Nanobody design against an RNA polymerase sigma-70 region 2 domain-containing protein

The target was an RNA polymerase sigma-70 region 2 domain-containing protein from Sphingobacteriia.

Target sequence: MKEFEKYTDGEVIQKVVKGETKLFEIIIRRYNPFLYKIGRSYNYKHEDTQDLMQDTFIDVFIGLPKFENRSTLKTWIIKIMLNNCYKMQQKWSAKV

Starting nanobody (both chains are numbered sequentially, without an antibody scheme): QVQLQESGGGLVQAGGSLRLSCAASGSGFYLLYAGWYRQAPGKEREQVAGINIIGRTNYADSVKGRFTISRDNDTVYLQMNSLKPEDTAVYYCAATVLYPGGPRGEEDYWGQGTQVTVSS

The two are predicted to dock like this:
């Protein structure tokens, strides 16, 4: 647990993009609680919140080489999660 | 190129336990989804268990409560308890991987399989 805390987000990004992709687990563990809170704040159930979190981490991982540090990684991940939550909410509204 | 290698299969008496392992090797990938499938002679391959990037699991109804999937980095495990003769099959590890900047996980990889035989 404490071994993962020694890397900054920037260090993890550099290593993951260079091929040390197992280190992405650090980002998942670090940001899981924040993303879960966001999903629950939209009143999504546990299972739907987890699906949104998975989609968010997929988007983050594939987008890492294009992350330009115009914001913190945290801010960027949260923005992606919020967009995913909004998109799902629109889909539910359209079904009604 | 990702390669998957299963191990831990064998012969066991009904009611017994086995633990299968699947080692993923290669460079530059991250496991998005991993799962165990099985195929008995004359039957179609069926999913047994799966685990996703955040650790969410799913199971076939026939194994719920008896089998447990887990992962540790690039190694995926299947703990099989209370084995029945009907569990006899070749067990395959399968995985979907991601690469930085790559597509959204359409490439599937399969191991060569490990035989599990449950005698009555």
């Amino acid at each position: 647990m404490k071994e993962f805390e020694k890397y900054t987000d920037g260090e993890v990004i550099q290593k993951v993009v260079k091929g040390e992709t197992k280190l992405f687990e650090i980002i998942i563990r670090r940001y899981n609680p924040f993303l879960y809170k966001i999903g629950r704040s939209y009143n999504y159930k546990h299972e739907d919140t987890q699906d949104l979190m998975q989609d968010t981490f997929i988007d983050v991982f594939i987008g890492l080489p294009k992350f330009e540090n115009r914001s913190t990684l945290k801010t960027w991940i949260i923005k992606i999660m919020l967009n995913n939550c909004y998109k799902m909410q629109q889909k539910w509204s359209a079904k009604v | 190129q990702v390669q998957l290698q299963e191990s831990g299969g064998g012969l066991v008496q009904a009611g017994g336990s086995l633990r299968l392992s699947c080692a993923a090797s290669g460079s530059g990938f991250y496991l998005l989804y991993a799962g165990w499938y099985r195929q008995a002679p004359g039957k179609e391959r069926e999913q047994v268990a799966g685990i996703n990037i955040i650790g969410r699991t799913n199971y076939a109804d026939s194994v719920k409560g008896r089998f447990t999937i887990s992962r540790d980095n690039d190694t995926v495990y299947l703990q099989m308890n209370s084995l029945k003769p009907e569990d006899t099959a070749v067990y395959y590890c399968a995985a979907t991987v991601l690469y930085p900047g790559g597509p959204r996980g359409e490439e599937d990889y399969w191991g060569q399989g490990t035989q599990v035989t449950v005698s009555s």

All structures and binding effects described here were computed, and none was measured.

1. The first trial swapped the binder's F to V at position 29, Y to D at 30, L to F at 32 and G to F at 101, for a large predicted loss. No reliable pose emerged. Y30, in CDR1, had rested against target T21, K22, F24, I28 and F61, a largely nonpolar patch probably ill suited to aspartate, although no swap could be blamed individually.

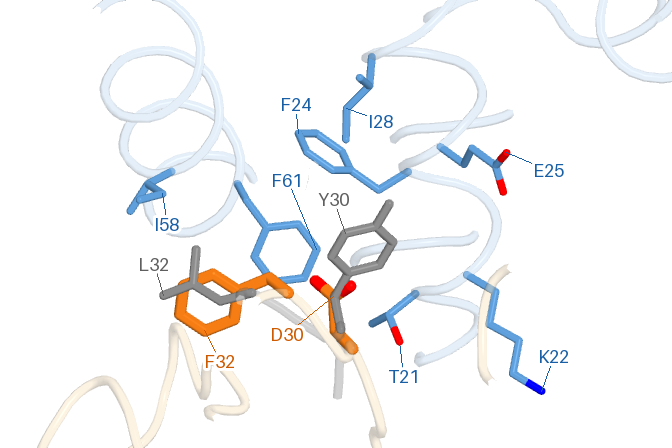
Y to D at 30 and L to F at 32, overlaid on the earlier pose near target F24, I28, I58 and F61, with old side chains gray, new ones orange and target residues blue. Throughout, dashed lines are the polar contacts of just the one model drawn; only those that persist from model to model count as bonds in the text.

2. Swapping N to D at position 52, in CDR2, was predicted to weaken binding greatly. The asparagine had hydrogen-bonded to target Q54, and the variant could not be placed with confidence. Aspartate cannot donate a side-chain hydrogen bond, and its charge may have been unwelcome near target D51 and D55.

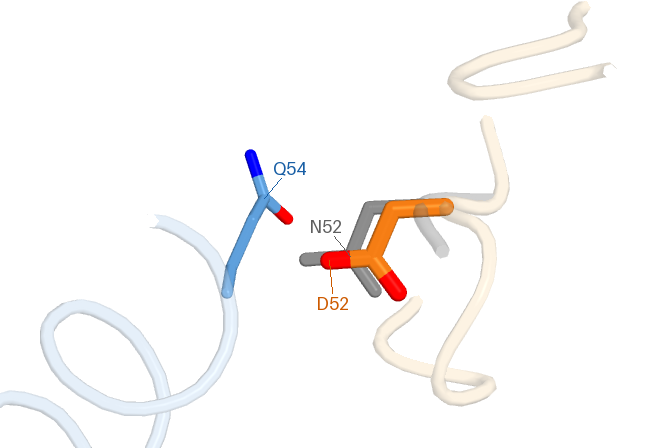
N to D at 52, overlaid on the earlier pose beside target Q54.

3. Combining F to N at position 29, L to Y at 98, G to F at 101 and R to L at 104 gave a far poorer predicted binder. Its pose was uncertain. In CDR3, L98 had lain against target I58 and F61, and R104 had formed salt bridges with target D55 and D59, which leucine cannot do.

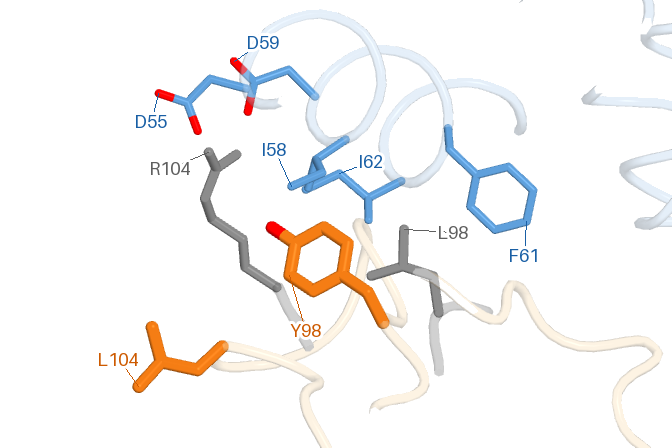
L to Y at 98 and R to L at 104, overlaid on the earlier pose near target D55, I58, D59 and F61.

4. A lone swap of R to T at position 104 brought a large predicted loss. Again there was no dependable pose. Short, neutral threonine could neither pair with the target's aspartates nor match arginine's reach along target I58, suggesting that a long, positive side chain mattered here.

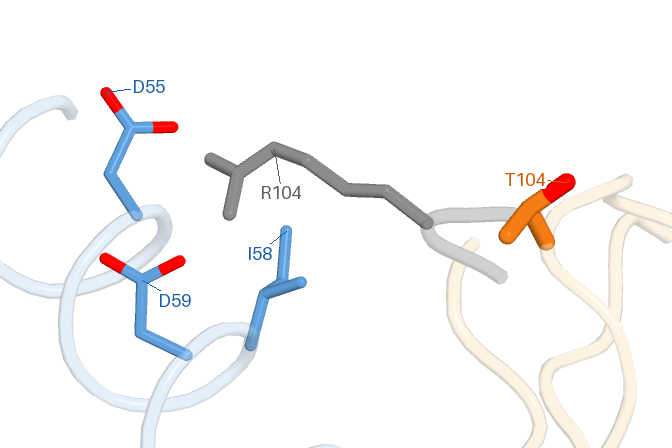
R to T at 104, overlaid on the earlier pose near target D55, I58 and D59.

5. Swapping I to F at position 53 and I to L at 54, both in CDR2, was predicted to strengthen binding, and the variant became the best design so far. Binder F53 kept the contacts with target I28 and Q54 and added F57 and I58. Binder L54 met only target Q54, where isoleucine had met Q50, M53 and F57. The ring's wider nonpolar coverage plausibly drove the gain, but neither swap was tested alone.

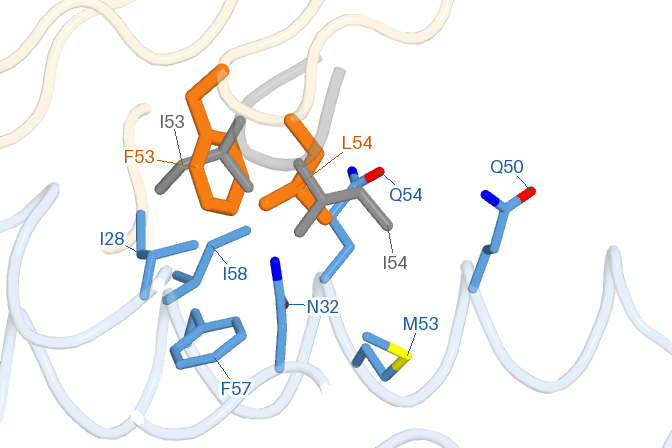
I to F at 53 and I to L at 54, among target I28, M53, Q54, F57 and I58.

6. Y to F at position 30 left predicted binding about the same and was not kept. The ring gave up a hydrogen bond to target E25 and contact with K22, stayed against T21, F24 and F61, and picked up I28. The hydroxyl therefore seemed dispensable.

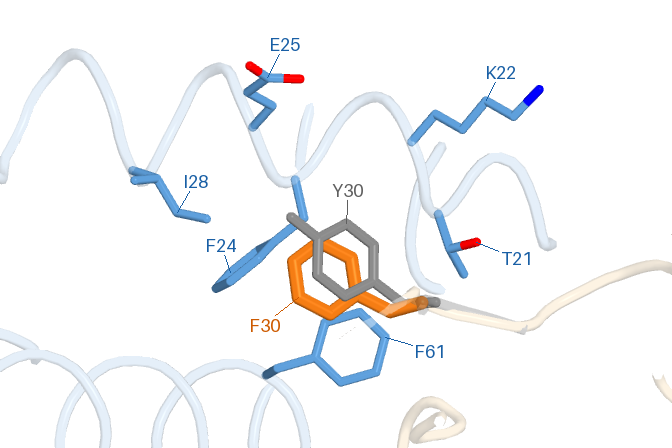
Y to F at 30, near target T21, F24, E25, I28 and F61.

7. Swaps of Y to F at position 30, L to I at 32, P to I at 100 and E to P at 107 produced a predicted gain, and all were carried forward. Binder I100, in CDR3, sat against target V16, V17, F61 and P65, much as proline had, in a hydrophobic site suited to isoleucine. Binder I32 only grazed target I58, position 107 made no lasting contact, and binder G101 lost its backbone hydrogen bond to target I62. These contacts did not explain the gain.

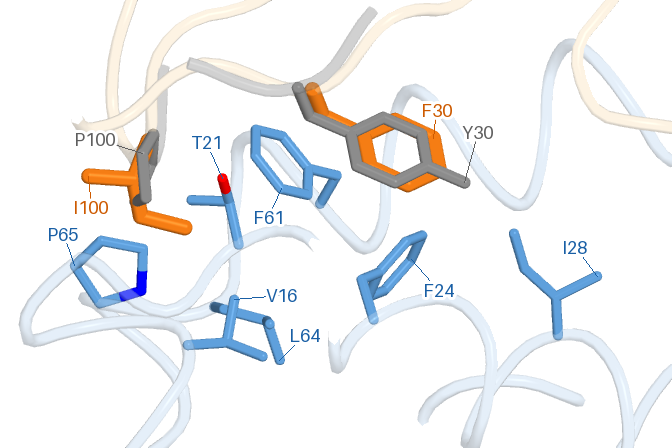
P to I at 100 and Y to F at 30, near target V16, T21, F24, F61 and P65.

8. I to W at position 100 made a much poorer predicted binder. Tryptophan retained isoleucine's contacts and added target T21 and L64, so touching more of the target was not enough. The bulky indole may have crowded the site or strained the loop.

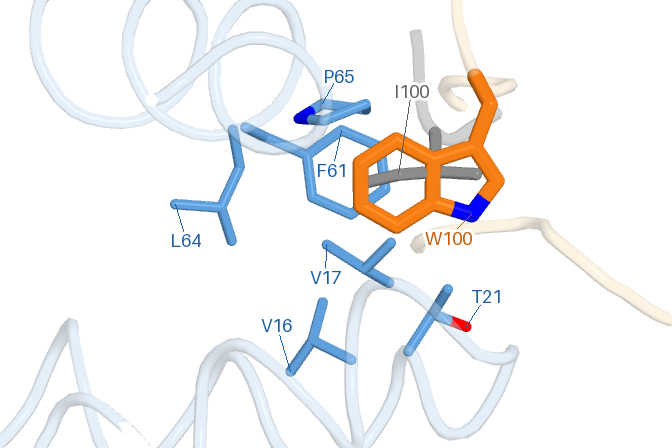
I to W at 100, among target V16, V17, T21, F61, L64 and P65.

9. Swapping F to W at position 29, I to L at 32, L to P at 98 and Y to F at 99 was predicted to weaken binding severely. No trustworthy pose remained. Proline was a plausible culprit, since it restricts the backbone and replaced the leucine covering target I58 and F61, but its effect was not isolated.

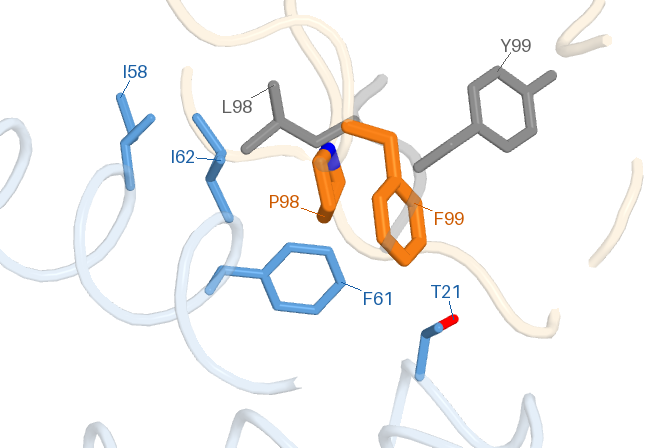
L to P at 98 and Y to F at 99, near target I58, F61 and I62.

10. L to Q at position 54 resulted in a predicted loss. In the best design so far, this leucine lay against target M53, Q54 and F57. Glutamine exchanged that packing for a hydrogen bond to target N32, while binder R56 gained one to target Q50. The polar bonds apparently did not repay the lost hydrophobic contact.

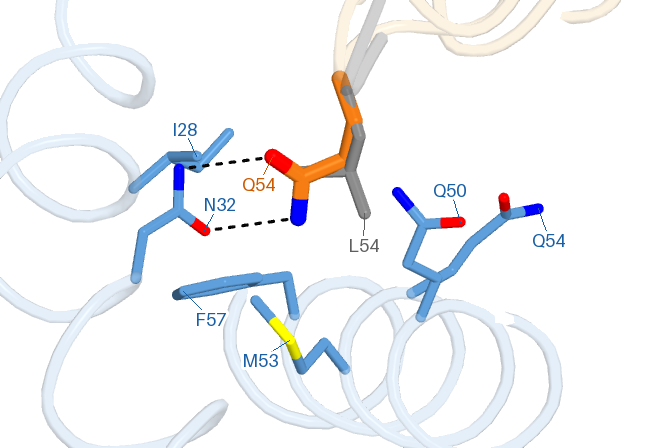
L to Q at 54, near target N32, Q50, M53, Q54 and F57.

11. With I to V at position 100, predicted binding was essentially unchanged, so isoleucine stayed. Valine reached the same target residues, V16, V17, F61 and P65, and binder G101 recovered its backbone bond to target I62. A compact aliphatic side chain appeared sufficient.

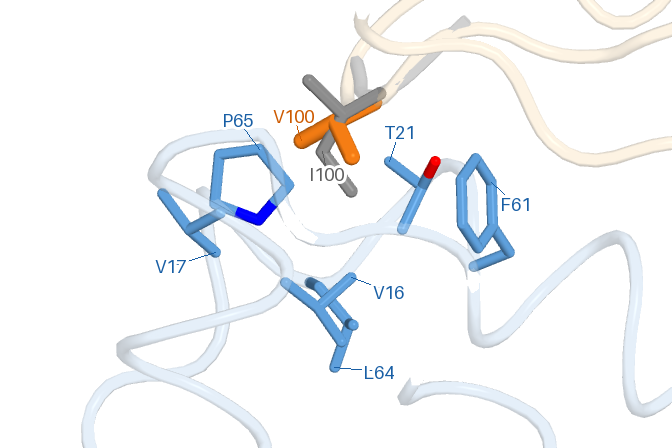
I to V at 100, among target V16, V17, F61 and P65.

12. G to Y at position 101 gave neither a predicted gain nor a loss and was not retained. Where glycine had only brushed target I62 and P65, tyrosine packed against V17 and P65. However, binder I100 lost target V17, and binder R104 lost its D55 salt bridge and I58 contact, so the changes may have cancelled out.

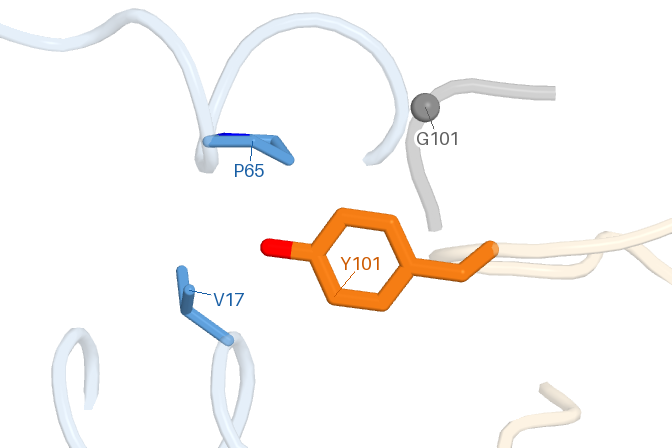
G to Y at 101 beside target V17 and P65, with the old binder overlaid on the new pose.

13. Swapping F to W at position 29 had little effect on predicted binding, and phenylalanine remained. Either residue hydrogen-bonded to target T21 through its backbone. This tolerance suggested that the loss in trial 9 involved the other swaps.

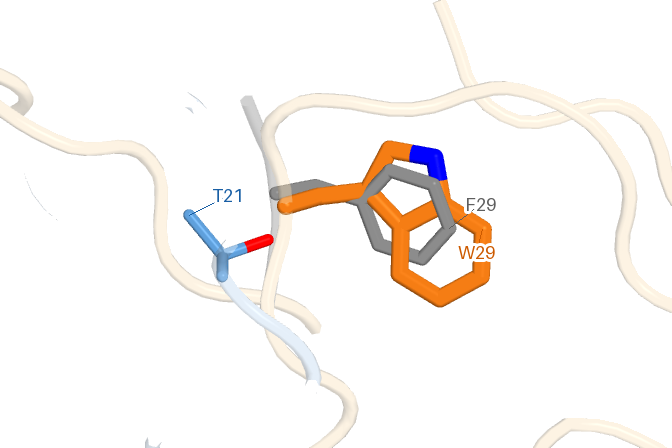
F to W at 29, beside target T21.

14. P to R at position 103, in CDR3, yielded a better predicted binder, which became the best design so far. Like proline, the arginine scarcely reached target I62. Its neighbor R104 gained a hydrogen bond to the backbone of target D55 while losing I62, binder R56 gained contact with target E47, and binder I100 lost target P65. The benefit was probably indirect, perhaps through a freer loop or added positive charge near an acidic surface.

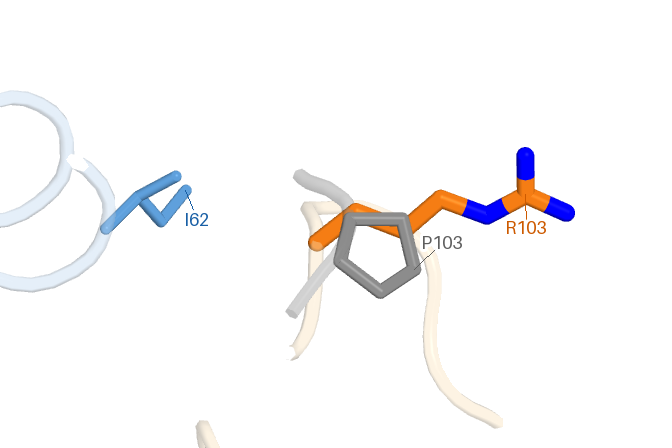
P to R at 103, beside target I62.

15. F to N at position 29 together with L to F at 54 led to a large predicted loss. Binder F54 spread onto target I28, N32 and Q50, but binder N29 lost the backbone bond to target T21. Binder F30 also left target T21 and F61, and binder N52 lost its hydrogen bond to target Q54. Either swap could have unsettled the fit.

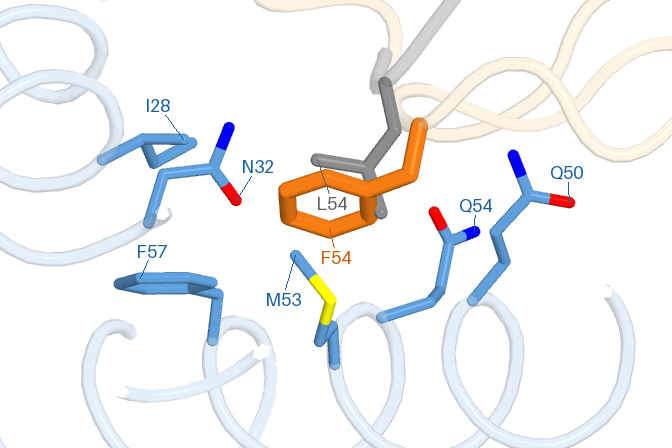
L to F at 54, among target I28, N32, Q50, M53, Q54 and F57.

16. F to R at position 29 was predicted to weaken binding sharply. The backbone bond to target T21 survived, and only binder F30's packing on T21 disappeared, too little to explain the result. Since tryptophan had been tolerated, an aromatic ring might have supported CDR1, or arginine might have been repelled by target K22.

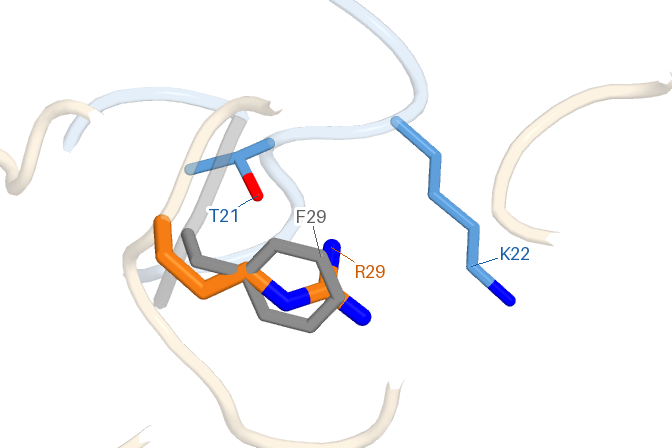
F to R at 29, near target T21 and K22.

17. Swapping F to T at position 53 and G to N at 101 gave a far poorer predicted binder. Threonine hardly reached target I28 and Q54 and relinquished F57 and I58, while binder N52 lost its hydrogen bond to target Q54. Binder N101 gained packing on target P65. Removal of the ring seemed the likelier cause, though the swaps were not separated.

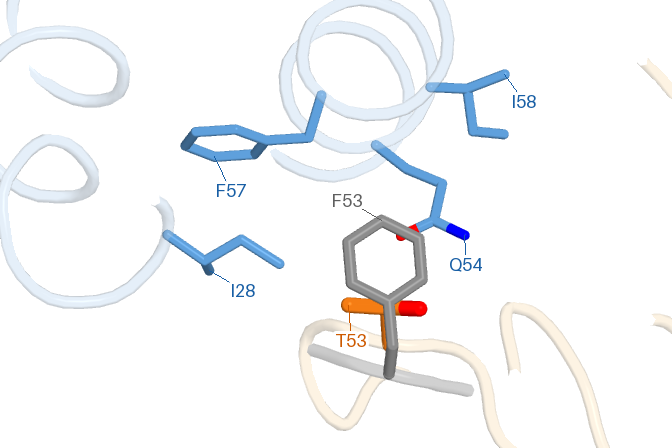
F to T at 53, near target I28, Q54, F57 and I58.

18. Y to F at position 99 with G to I at 101 caused a large predicted loss. Binder residue 99 still only skimmed target F61, I101 held no persistent contact, and R104 lost its bond to the backbone of target D55. As tyrosine had been tolerated at 101, bulk alone was an unlikely reason. Isoleucine's branching may have distorted the loop, or the hydroxyl at 99 may have mattered.

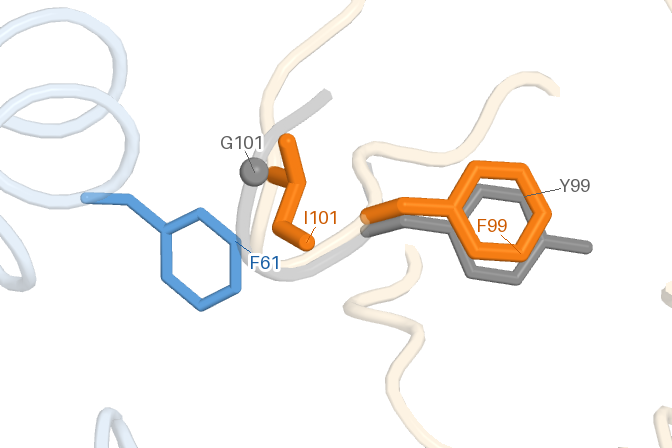
Y to F at 99 and G to I at 101, with target F61.

19. T to S at position 96, in CDR3, left predicted binding much as it was and was not adopted. Neither side chain engaged the target consistently, and a new contact between binder L98 and target I62 brought no evident advantage.

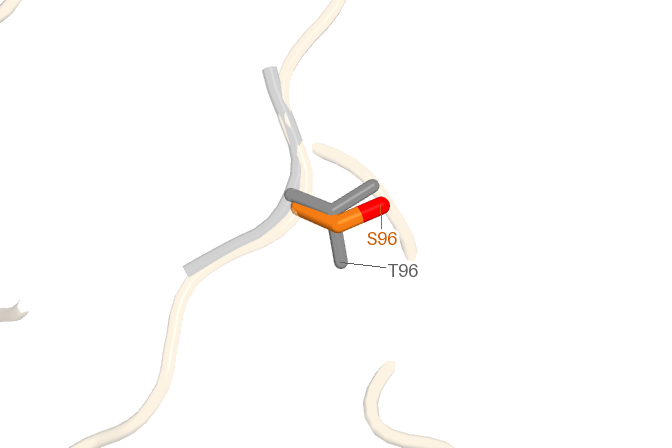
T to S at 96, with no target residue close enough to be shown.

The best design overall came from trial 14. It was a far better predicted binder than the start, with a confidently modelled interface, and carried F30, I32, F53, L54, I100, R103 and P107.

Final sequence: QVQLQESGGGLVQAGGSLRLSCAASGSGFFLIYAGWYRQAPGKEREQVAGINFLGRTNYADSVKGRFTISRDNDTVYLQMNSLKPEDTAVYYCAATVLYIGGRRGEPDYWGQGTQVTVSS

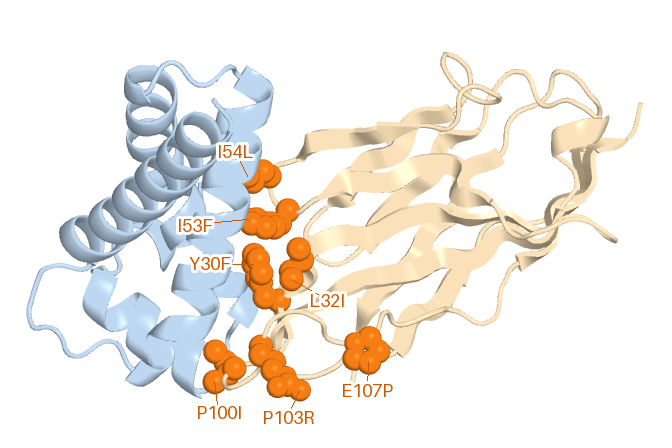
The final complex, with the target pale blue, the binder pale orange and side chains that differ from the start as orange spheres.

The predictions favored hydrophobic coverage of the target's helices around I28, F57, I58 and F61. On the binder, this meant F or Y at 30, an aromatic ring at 53, leucine at 54 and 98, and compact I or V at 100, facing target V16 and V17. Position 29 did best with an aromatic residue, although its bond to target T21 came from the backbone.

Polar contacts bordered this patch. Binder N52 hydrogen-bonded to target Q54, and R104 paired with target D55 and D59, with arginine also preferred to proline at 103. Binder R56, R71 and D74, which were never varied, formed salt bridges with target D51, E25 and K22, respectively. The swaps most clearly disfavored, each tested alone, introduced arginine at 29, aspartate at 52, glutamine at 54, tryptophan at 100 or threonine at 104. Side chains that matched the size and chemistry of their site fared better in the predictions than those that merely added contacts.